# Nanobody mutations against an unannotated Actinomycetes protein

The target is an unannotated protein from an Actinomycetes bacterium, possibly a single domain of it.

Target sequence: MTVQFLIRMKVNFPDDLSDGDRLELRQQEAIKASALAKEGVLLRLWRADSNTTTWGIWQADKASTIEEVLVSLPLHRYMNTEIHQLTEHPNDPAEK

Starting nanobody (VHH), numbered sequentially along the chain: QVQLVESGGGLVQPGGRLRLSCAASGFTSSSLYVQWYRQSPGTERELVAAIDTDGDEADYGDSVKGRFTISRDNAKTTVYLEMNSLKPEDTATYYCSAIQGRDIYWGRGTQVTVSS

In silico complex, binder last:
Amino acid sequence: MTVQFLIRMKVNFPDDLSDGDRLELRQQEAIKASALAKEGVLLRLWRADSNTTTWGIWQADKASTIEEVLVSLPLHRYMNTEIHQLTEHPNDPAEK
Amino acid sequence: QVQLVESGGGLVQPGGRLRLSCAASGFTSSSLYVQWYRQSPGTERELVAAIDTDGDEADYGDSVKGRFTISRDNAKTTVYLEMNSLKPEDTATYYCSAIQGRDIYWGRGTQVTVSS
Repeated sequence: MTVQFLIRMKVNFPDDLSDGDRLELRQQEAIKASALAKEGVLLRLWRADSNTTTWGIWQADKASTIEEVLVSLPLHRYMNTEIHQLTEHPNDPAEK
Repeated sequence: QVQLVESGGGLVQPGGRLRLSCAASGFTSSSLYVQWYRQSPGTERELVAAIDTDGDEADYGDSVKGRFTISRDNAKTTVYLEMNSLKPEDTATYYCSAIQGRDIYWGRGTQVTVSS
């Protein structure tokens, strides 16, 4: 059984991180996100708050799997995350 | 489908300048993460610069910061790499790459040679 999660992410780089290190980390993050999307773990991403915040829909069999995936992200050490497990709502207008 | 074609490479003397273009077709959105890589024979590819085209945020490798500028033409599907103060060490094949959702695309590369 897959469970969906609404996750908010905000990245804050320290001032002493070099531009090259930021480039490498952002590129590695983009590649990891693409791989997770291909695996079906990452379903959707959006930007909010003048592009300072990223929201996403993720899925896995259990919450601990999502936590492990987030820890594995290249940007994890600079990232604040909020994880909200989702369940179905009877007033959801989406089909299926 | 997304296709990437690089152009603008060539032979230039040290201290010179070049402008590379990465022409993209098949994009369905202006929100792309586009990267320039370079590779010299016998070395691994080096990530040189990247641009998030949604907000025009750019990042540069330490070896090129201050000399290279990545940009994109407004409302167009072309990403540019302006290379100034070129050095022999910048000699390489330059590739553009783009991520669209689950897929990563690569161009065929364009040669830049910096030699006196």

All structures and outcomes here are computed from models of the binding interface, and none has been measured.

## E57I

E57I, in the binder's CDR2, is predicted to strengthen binding greatly. The original glutamate forms a salt bridge with the target's R26, while the isoleucine only grazes that arginine. The contacts alone do not explain the gain. One possibility is that the binder's D59 already pairs with R26, so a second carboxylate costs more to strip of water than it returns. This variant becomes the running best.

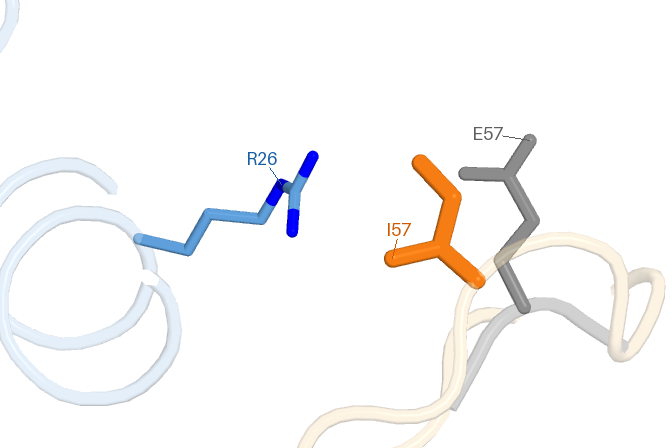
E57I beside the target's R26, with the old side chain in gray, the new one in orange and target residues in blue. In every panel, a dashed line is a polar contact in that particular model; the text follows the consensus of the predictions, so the two can differ.

## D103S

With D103S in CDR3, predicted affinity is much lower. The aspartate makes only marginal contact with the target's S34 and K38, yet with serine the model cannot place the binder reliably. The negative charge may be useful near K38, or the aspartate may help shape the loop. D103 stays.

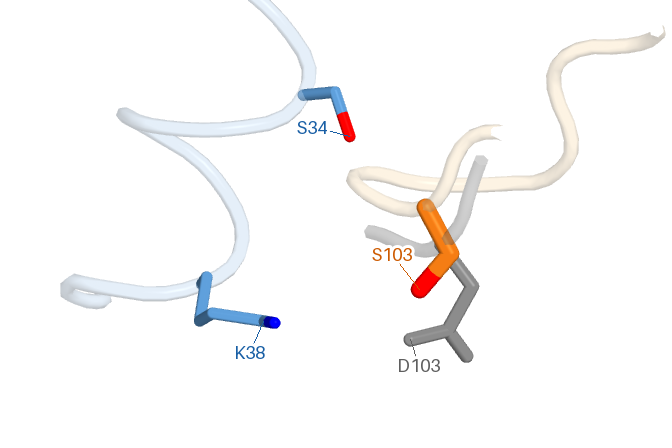
D103S laid onto the earlier design's pose, with the target's S34 and K38.

## I104A

The calculation disfavors I104A, also in CDR3. The isoleucine rests against the target's I31, whereas alanine makes no lasting contact, and the binder's I99 loses its own contact with I31 too. This suggests that the two binder isoleucines form a small hydrophobic cluster with I31, which a methyl group is too short to maintain. I104 is kept.

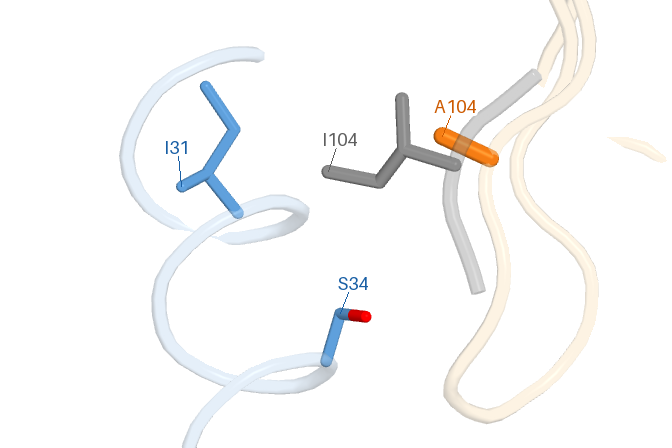
I104A near the target's I31 and S34.

## Q35D and I99A

The variant combining Q35D, at the end of CDR1, with I99A in CDR3 is predicted to bind much worse. In the running best, Q35 brushes the target's Q27, and I99 lies against the target's A30 and I31. The variant has no dependable pose. Shrinking I99 removes nonpolar surface, and D35 may put a charge in a sheltered spot, but their effects cannot be separated. Neither is carried forward.

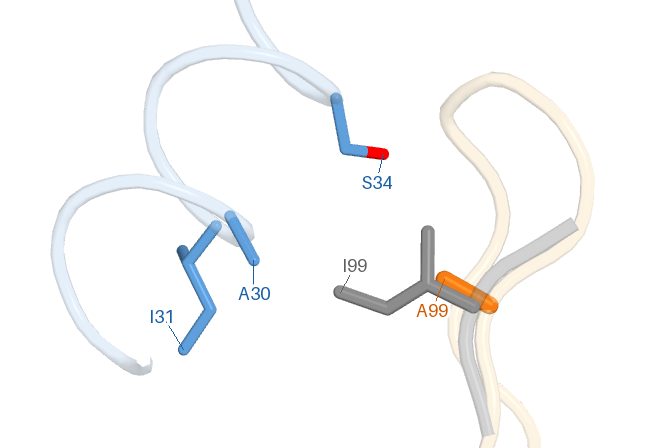
I99A laid onto the earlier design's pose, with the target's A30, I31 and S34.

## D103E

D103E is predicted to weaken binding. Where aspartate only skims the target's S34 and K38, glutamate forms a salt bridge with K38 and a hydrogen bond from its backbone to S34, so the contacts do not account for the loss. Exposed salt bridges often contribute little, and the longer side chain gives up more freedom in forming one. Since serine and glutamate both trail aspartate, length and charge may both matter here. D103 remains.

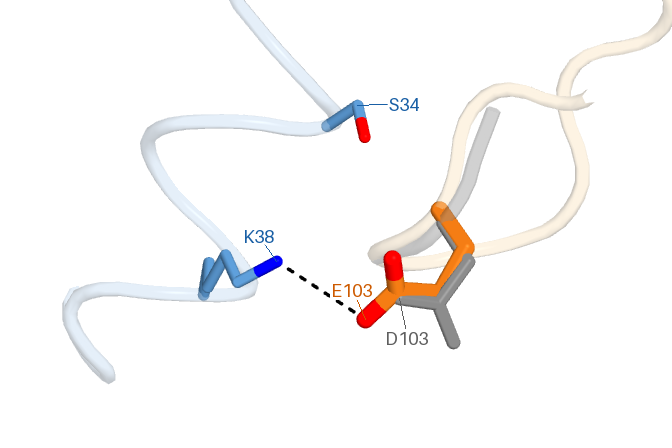
D103E with the target's S34 and K38.

## Y33D and I57F

Together, Y33D in CDR1 and I57F in CDR2 are strongly disfavored by the calculation. Y33 lies across the target's R26, Q27 and A30, and I57 just reaches R26. With both replaced, the binder's placement becomes uncertain. Aspartate cannot cover a helix surface as an aromatic ring does, and phenylalanine may be too bulky at 57, but either could be responsible. The running best is unchanged.

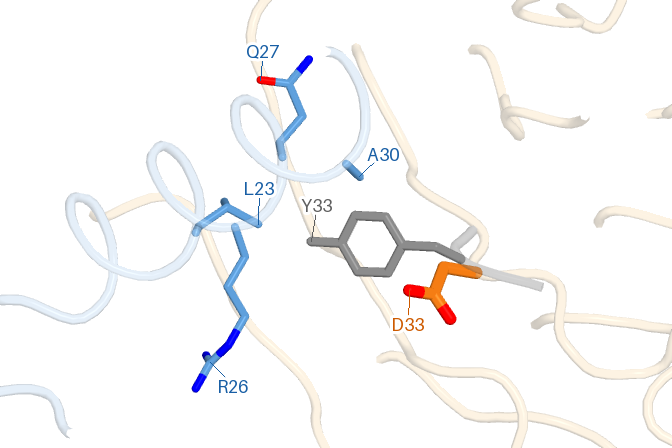
Y33D laid onto the earlier design's pose, with the target's L23, R26, Q27 and A30.

## Y33W and D59I

Pairing Y33W with D59I in CDR2 gives a far lower predicted affinity. Besides changing the ring that covers the target's R26, Q27 and A30, this replaces an aspartate that touches the target's L23 and forms a salt bridge with R26. No reliable pose emerges. Tryptophan may not fit, and with E57 already gone, D59I removes the remaining acidic partner of R26. Either explanation is plausible, and both mutations are dropped.

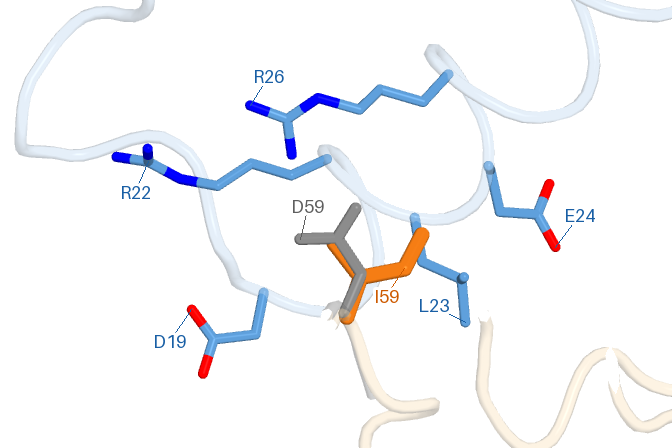
D59I laid onto the earlier design's pose, with the target's D19, R22, L23, E24 and R26.

## G101S

G101S, in CDR3, is predicted to weaken binding sharply. The glycine backbone hydrogen-bonds to the target's S34, and with serine the model no longer settles on a trustworthy pose. Glycine can adopt backbone angles that are costly for other residues, so the loop may depend on it to turn against the target helix. G101 is retained.

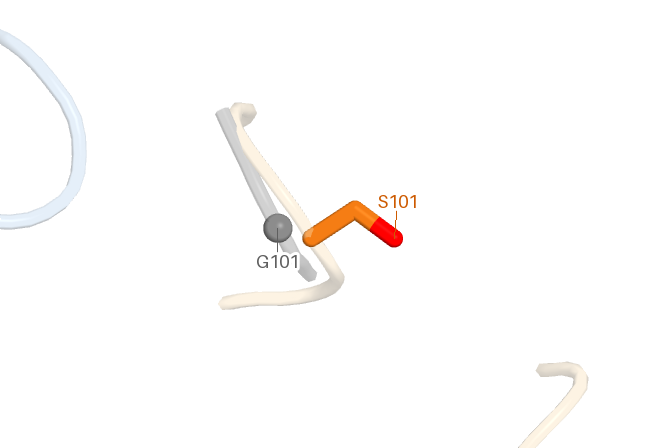
G101S, with no target residue close enough to be drawn.

## I99M

The I99M variant is predicted to bind much worse. Isoleucine sits against the target's A30 and I31, while the methionine variant cannot be placed with confidence. Both side chains are hydrophobic, so the position seems to need a particular shape, probably one that is compact and branched near the backbone. The running best keeps I99.

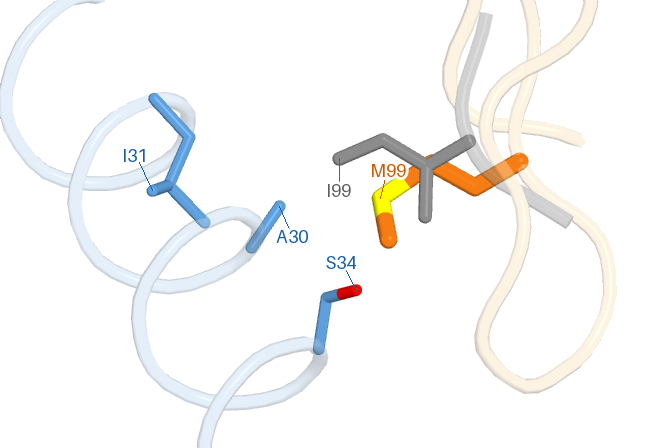
I99M beside the target's A30, I31 and S34.

## G55S

G55S, in CDR2, is favored by the calculation. Glycine has no persistent contact with the target, whereas serine hydrogen-bonds to the target's R47 and touches N51 in a nearby target loop. A small polar side chain appears to suit this polar edge of the site, adding contact with little bulk. The running best now carries E57I and G55S.

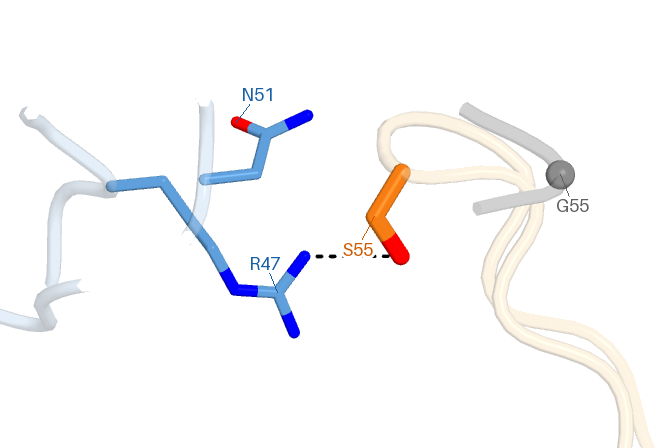
G55S with the target's R47 and N51, the old binder laid onto the new pose.

## D52T

Predicted affinity falls steeply with D52T in CDR2. The aspartate forms a salt bridge with the target's R47, which the neutral threonine hardly reaches. Other contacts go as well: binder S55 with target N51, binder I57 with target R26, and binder D59 with target R22. The charge pair therefore seems to hold much of CDR2 in position. The mutation is not kept.

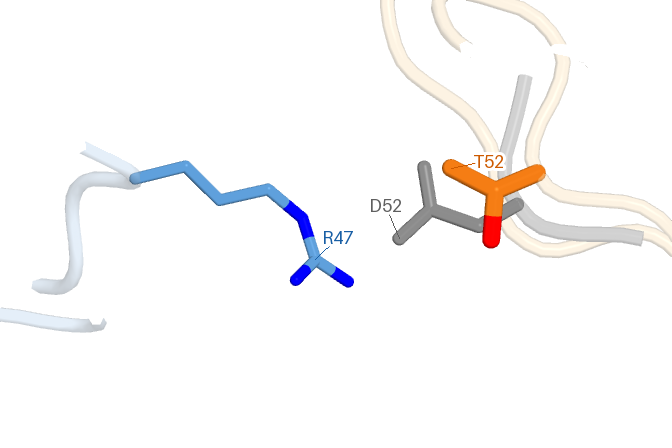
D52T next to the target's R47.

## G101V

G101V is strongly disfavored by the calculation. Valine preserves the backbone hydrogen bond to the target's S34, and the binder's R102 gains one from its backbone to the target's K38, but the binder's I99 loses contact with the target's I31. A side chain at 101 may shift CDR3 at the expense of its hydrophobic contact. Serine and valine both fare far worse than glycine, which fits a need for its backbone freedom. G101 stays.

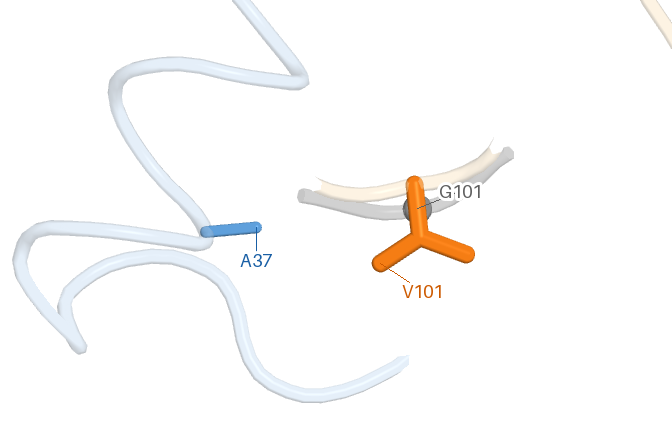
G101V near the target's A37.

## Y33F

Y33F is predicted to bind far worse. Tyrosine contacts the target's Q27 and A30 in the running best, and phenylalanine keeps both and adds R26, while the binder's D59 loses its close packing against R26. These small shifts hardly explain so large a loss. The only chemical difference is the hydroxyl, which may help organize the polar groups around R26, although no hydrogen bond from it to the target is seen. Y33 is retained.

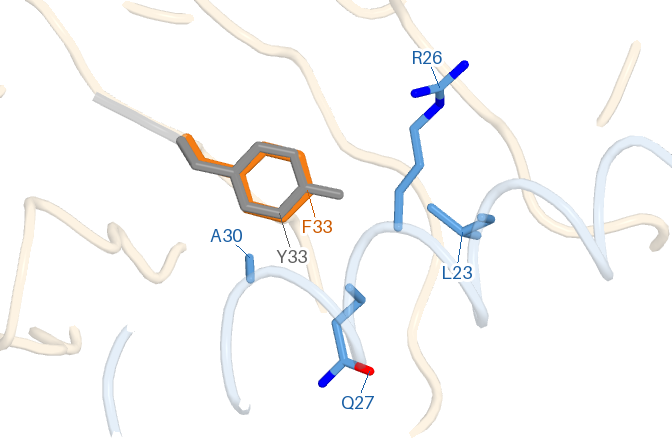
Y33F with the target's L23, R26, Q27 and A30.

## D52K and D54Y

Combining D52K and D54Y in CDR2 is predicted to weaken binding severely. Beforehand, D52 pairs with the target's R47 and D54 lightly touches the target's N51. Afterward, the model finds no convincing pose. Lysine would bring a positive charge toward R47, and repulsion there would be consistent with the D52T result, but the bulky tyrosine may also contribute. Neither mutation is adopted.

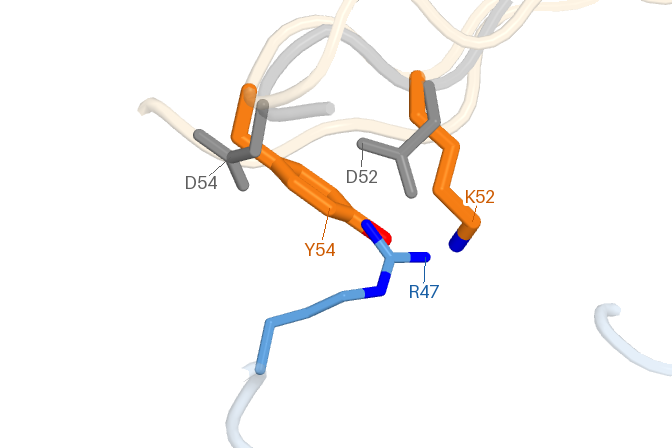
D52K and D54Y laid onto the earlier design's pose, with the target's R47.

## D52E and R102E

With D52E in CDR2 and R102E in CDR3, predicted affinity is higher. E52 preserves the salt bridge with the target's R47. The binder's I57 gains contact with R47, while its D59 packs less closely against the target's R26. Like the arginine it replaces, E102 hydrogen-bonds through its backbone to the target's S34 and lies against A37 and K38.

The longer acid at 52 may accommodate R47 better, and reversing the charge at 102 may relieve repulsion from K38, though no salt bridge appears there. Neither mutation is tested alone, so the gain belongs to the pair. Both join E57I and G55S in the running best.

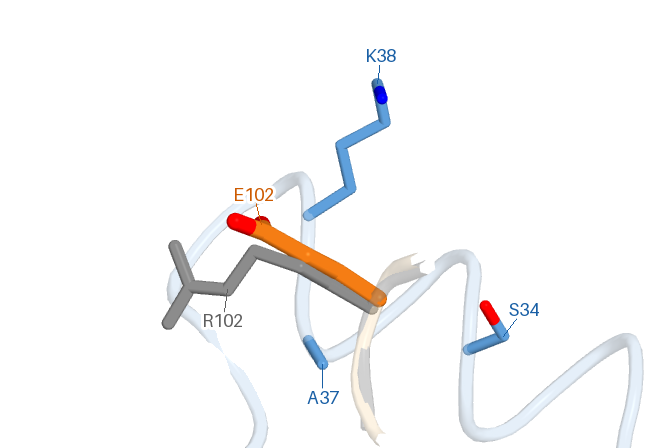
R102E beside the target's S34, A37 and K38.

## A50G

The calculation strongly disfavors A50G in CDR2. Alanine and glycine each make only faint contact with the target's L23. Farther away, the binder's D103 gains a backbone hydrogen bond to the target's S34, and the binder's I99 loses the target's I31. The local contacts offer no explanation, but glycine may loosen the binder's strand and change how the whole face sits. A50 is kept.

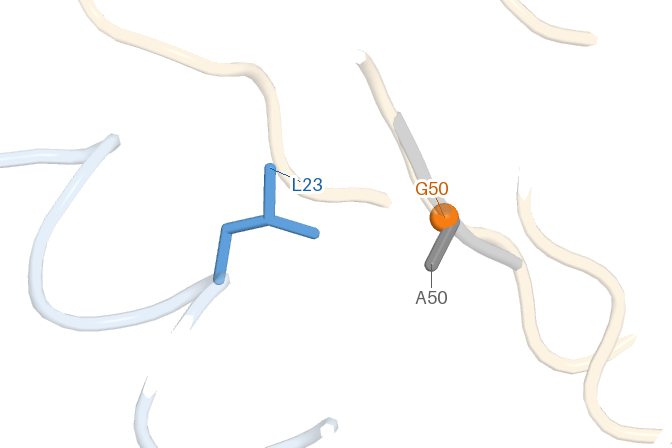
A50G near the target's L23.

## S55H

S55H is predicted to weaken binding. Serine in the running best touches the target's N51, while histidine contacts both R47 and N51 and hydrogen-bonds to N51. However, the binder's I57 loses its contact with the target's R26. The ring may gain its contacts by displacing CDR2, suggesting that this position benefits from a side chain only if it is small. S55 remains.

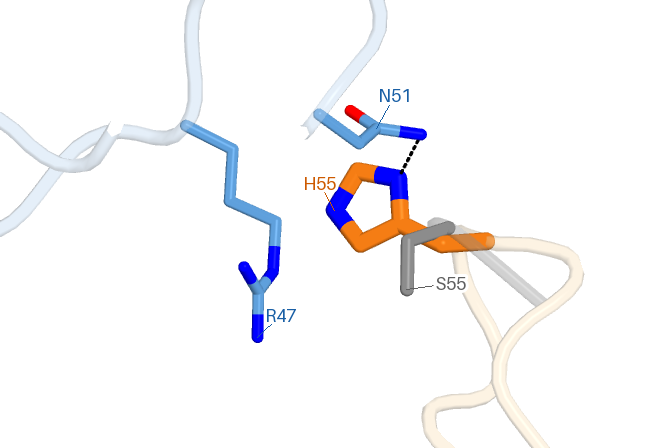
S55H with the target's R47 and N51.

## The resulting design

The best design overall carries D52E, G55S, E57I and R102E. It is predicted to bind far better than the starting nanobody, and its interface is modelled with confidence.

Final sequence: QVQLVESGGGLVQPGGRLRLSCAASGFTSSSLYVQWYRQSPGTERELVAAIETDSDIADYGDSVKGRFTISRDNAKTTVYLEMNSLKPEDTATYYCSAIQGEDIYWGRGTQVTVSS

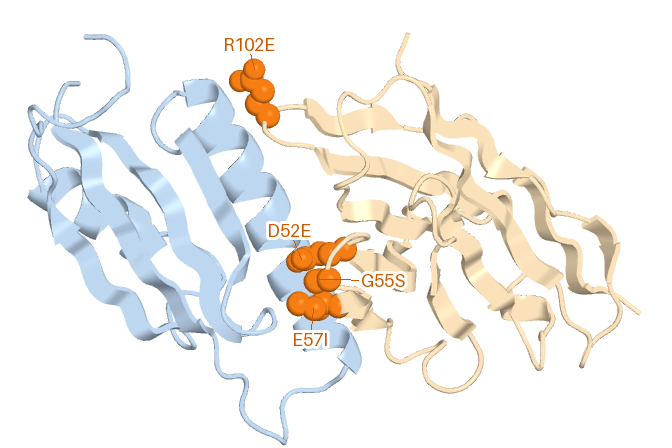
The whole final complex, with the target in pale blue, the binder in pale orange and the side chains that differ from the start as orange spheres.

## What this target wants from a binder

The site is mainly a helical stretch of the target from D19 to K38, with R47 and N51 alongside. At its center, the predictions favor tyrosine at binder position 33 over the target's Q27 and A30, and isoleucines at 99 and 104 near the target's I31. Even conservative changes, Y33F and I99M, are strongly disfavored.

In CDR2, they favor an acid at 52 facing the target's R47, a small polar residue at 55 beside N51, and isoleucine over glutamate at 57. The binder's D59 supplies the salt bridge to R26, although it is never changed alone. In CDR3, they favor glycine at 101, whose backbone bonds to the target's S34, and aspartate at 103. Glutamate at 102, next to the target's K38, is supported only in combination with E52.

The binder's framework also contributes: Y37 hydrogen-bonds to the target's Q27, L47 lies against L23, E24 and Q27, and Y60, D62 and K65 engage the target's S18 to G20. These positions are untested, including D62, which sits close to the like charge of the target's D19.

The predictions argue against removing the acid at 52, adding a side chain at 101, trimming A50 or I104, and enlarging S55. Extra polar contacts do not guarantee higher predicted affinity: D103E, G101V and S55H each add some and are still disfavored.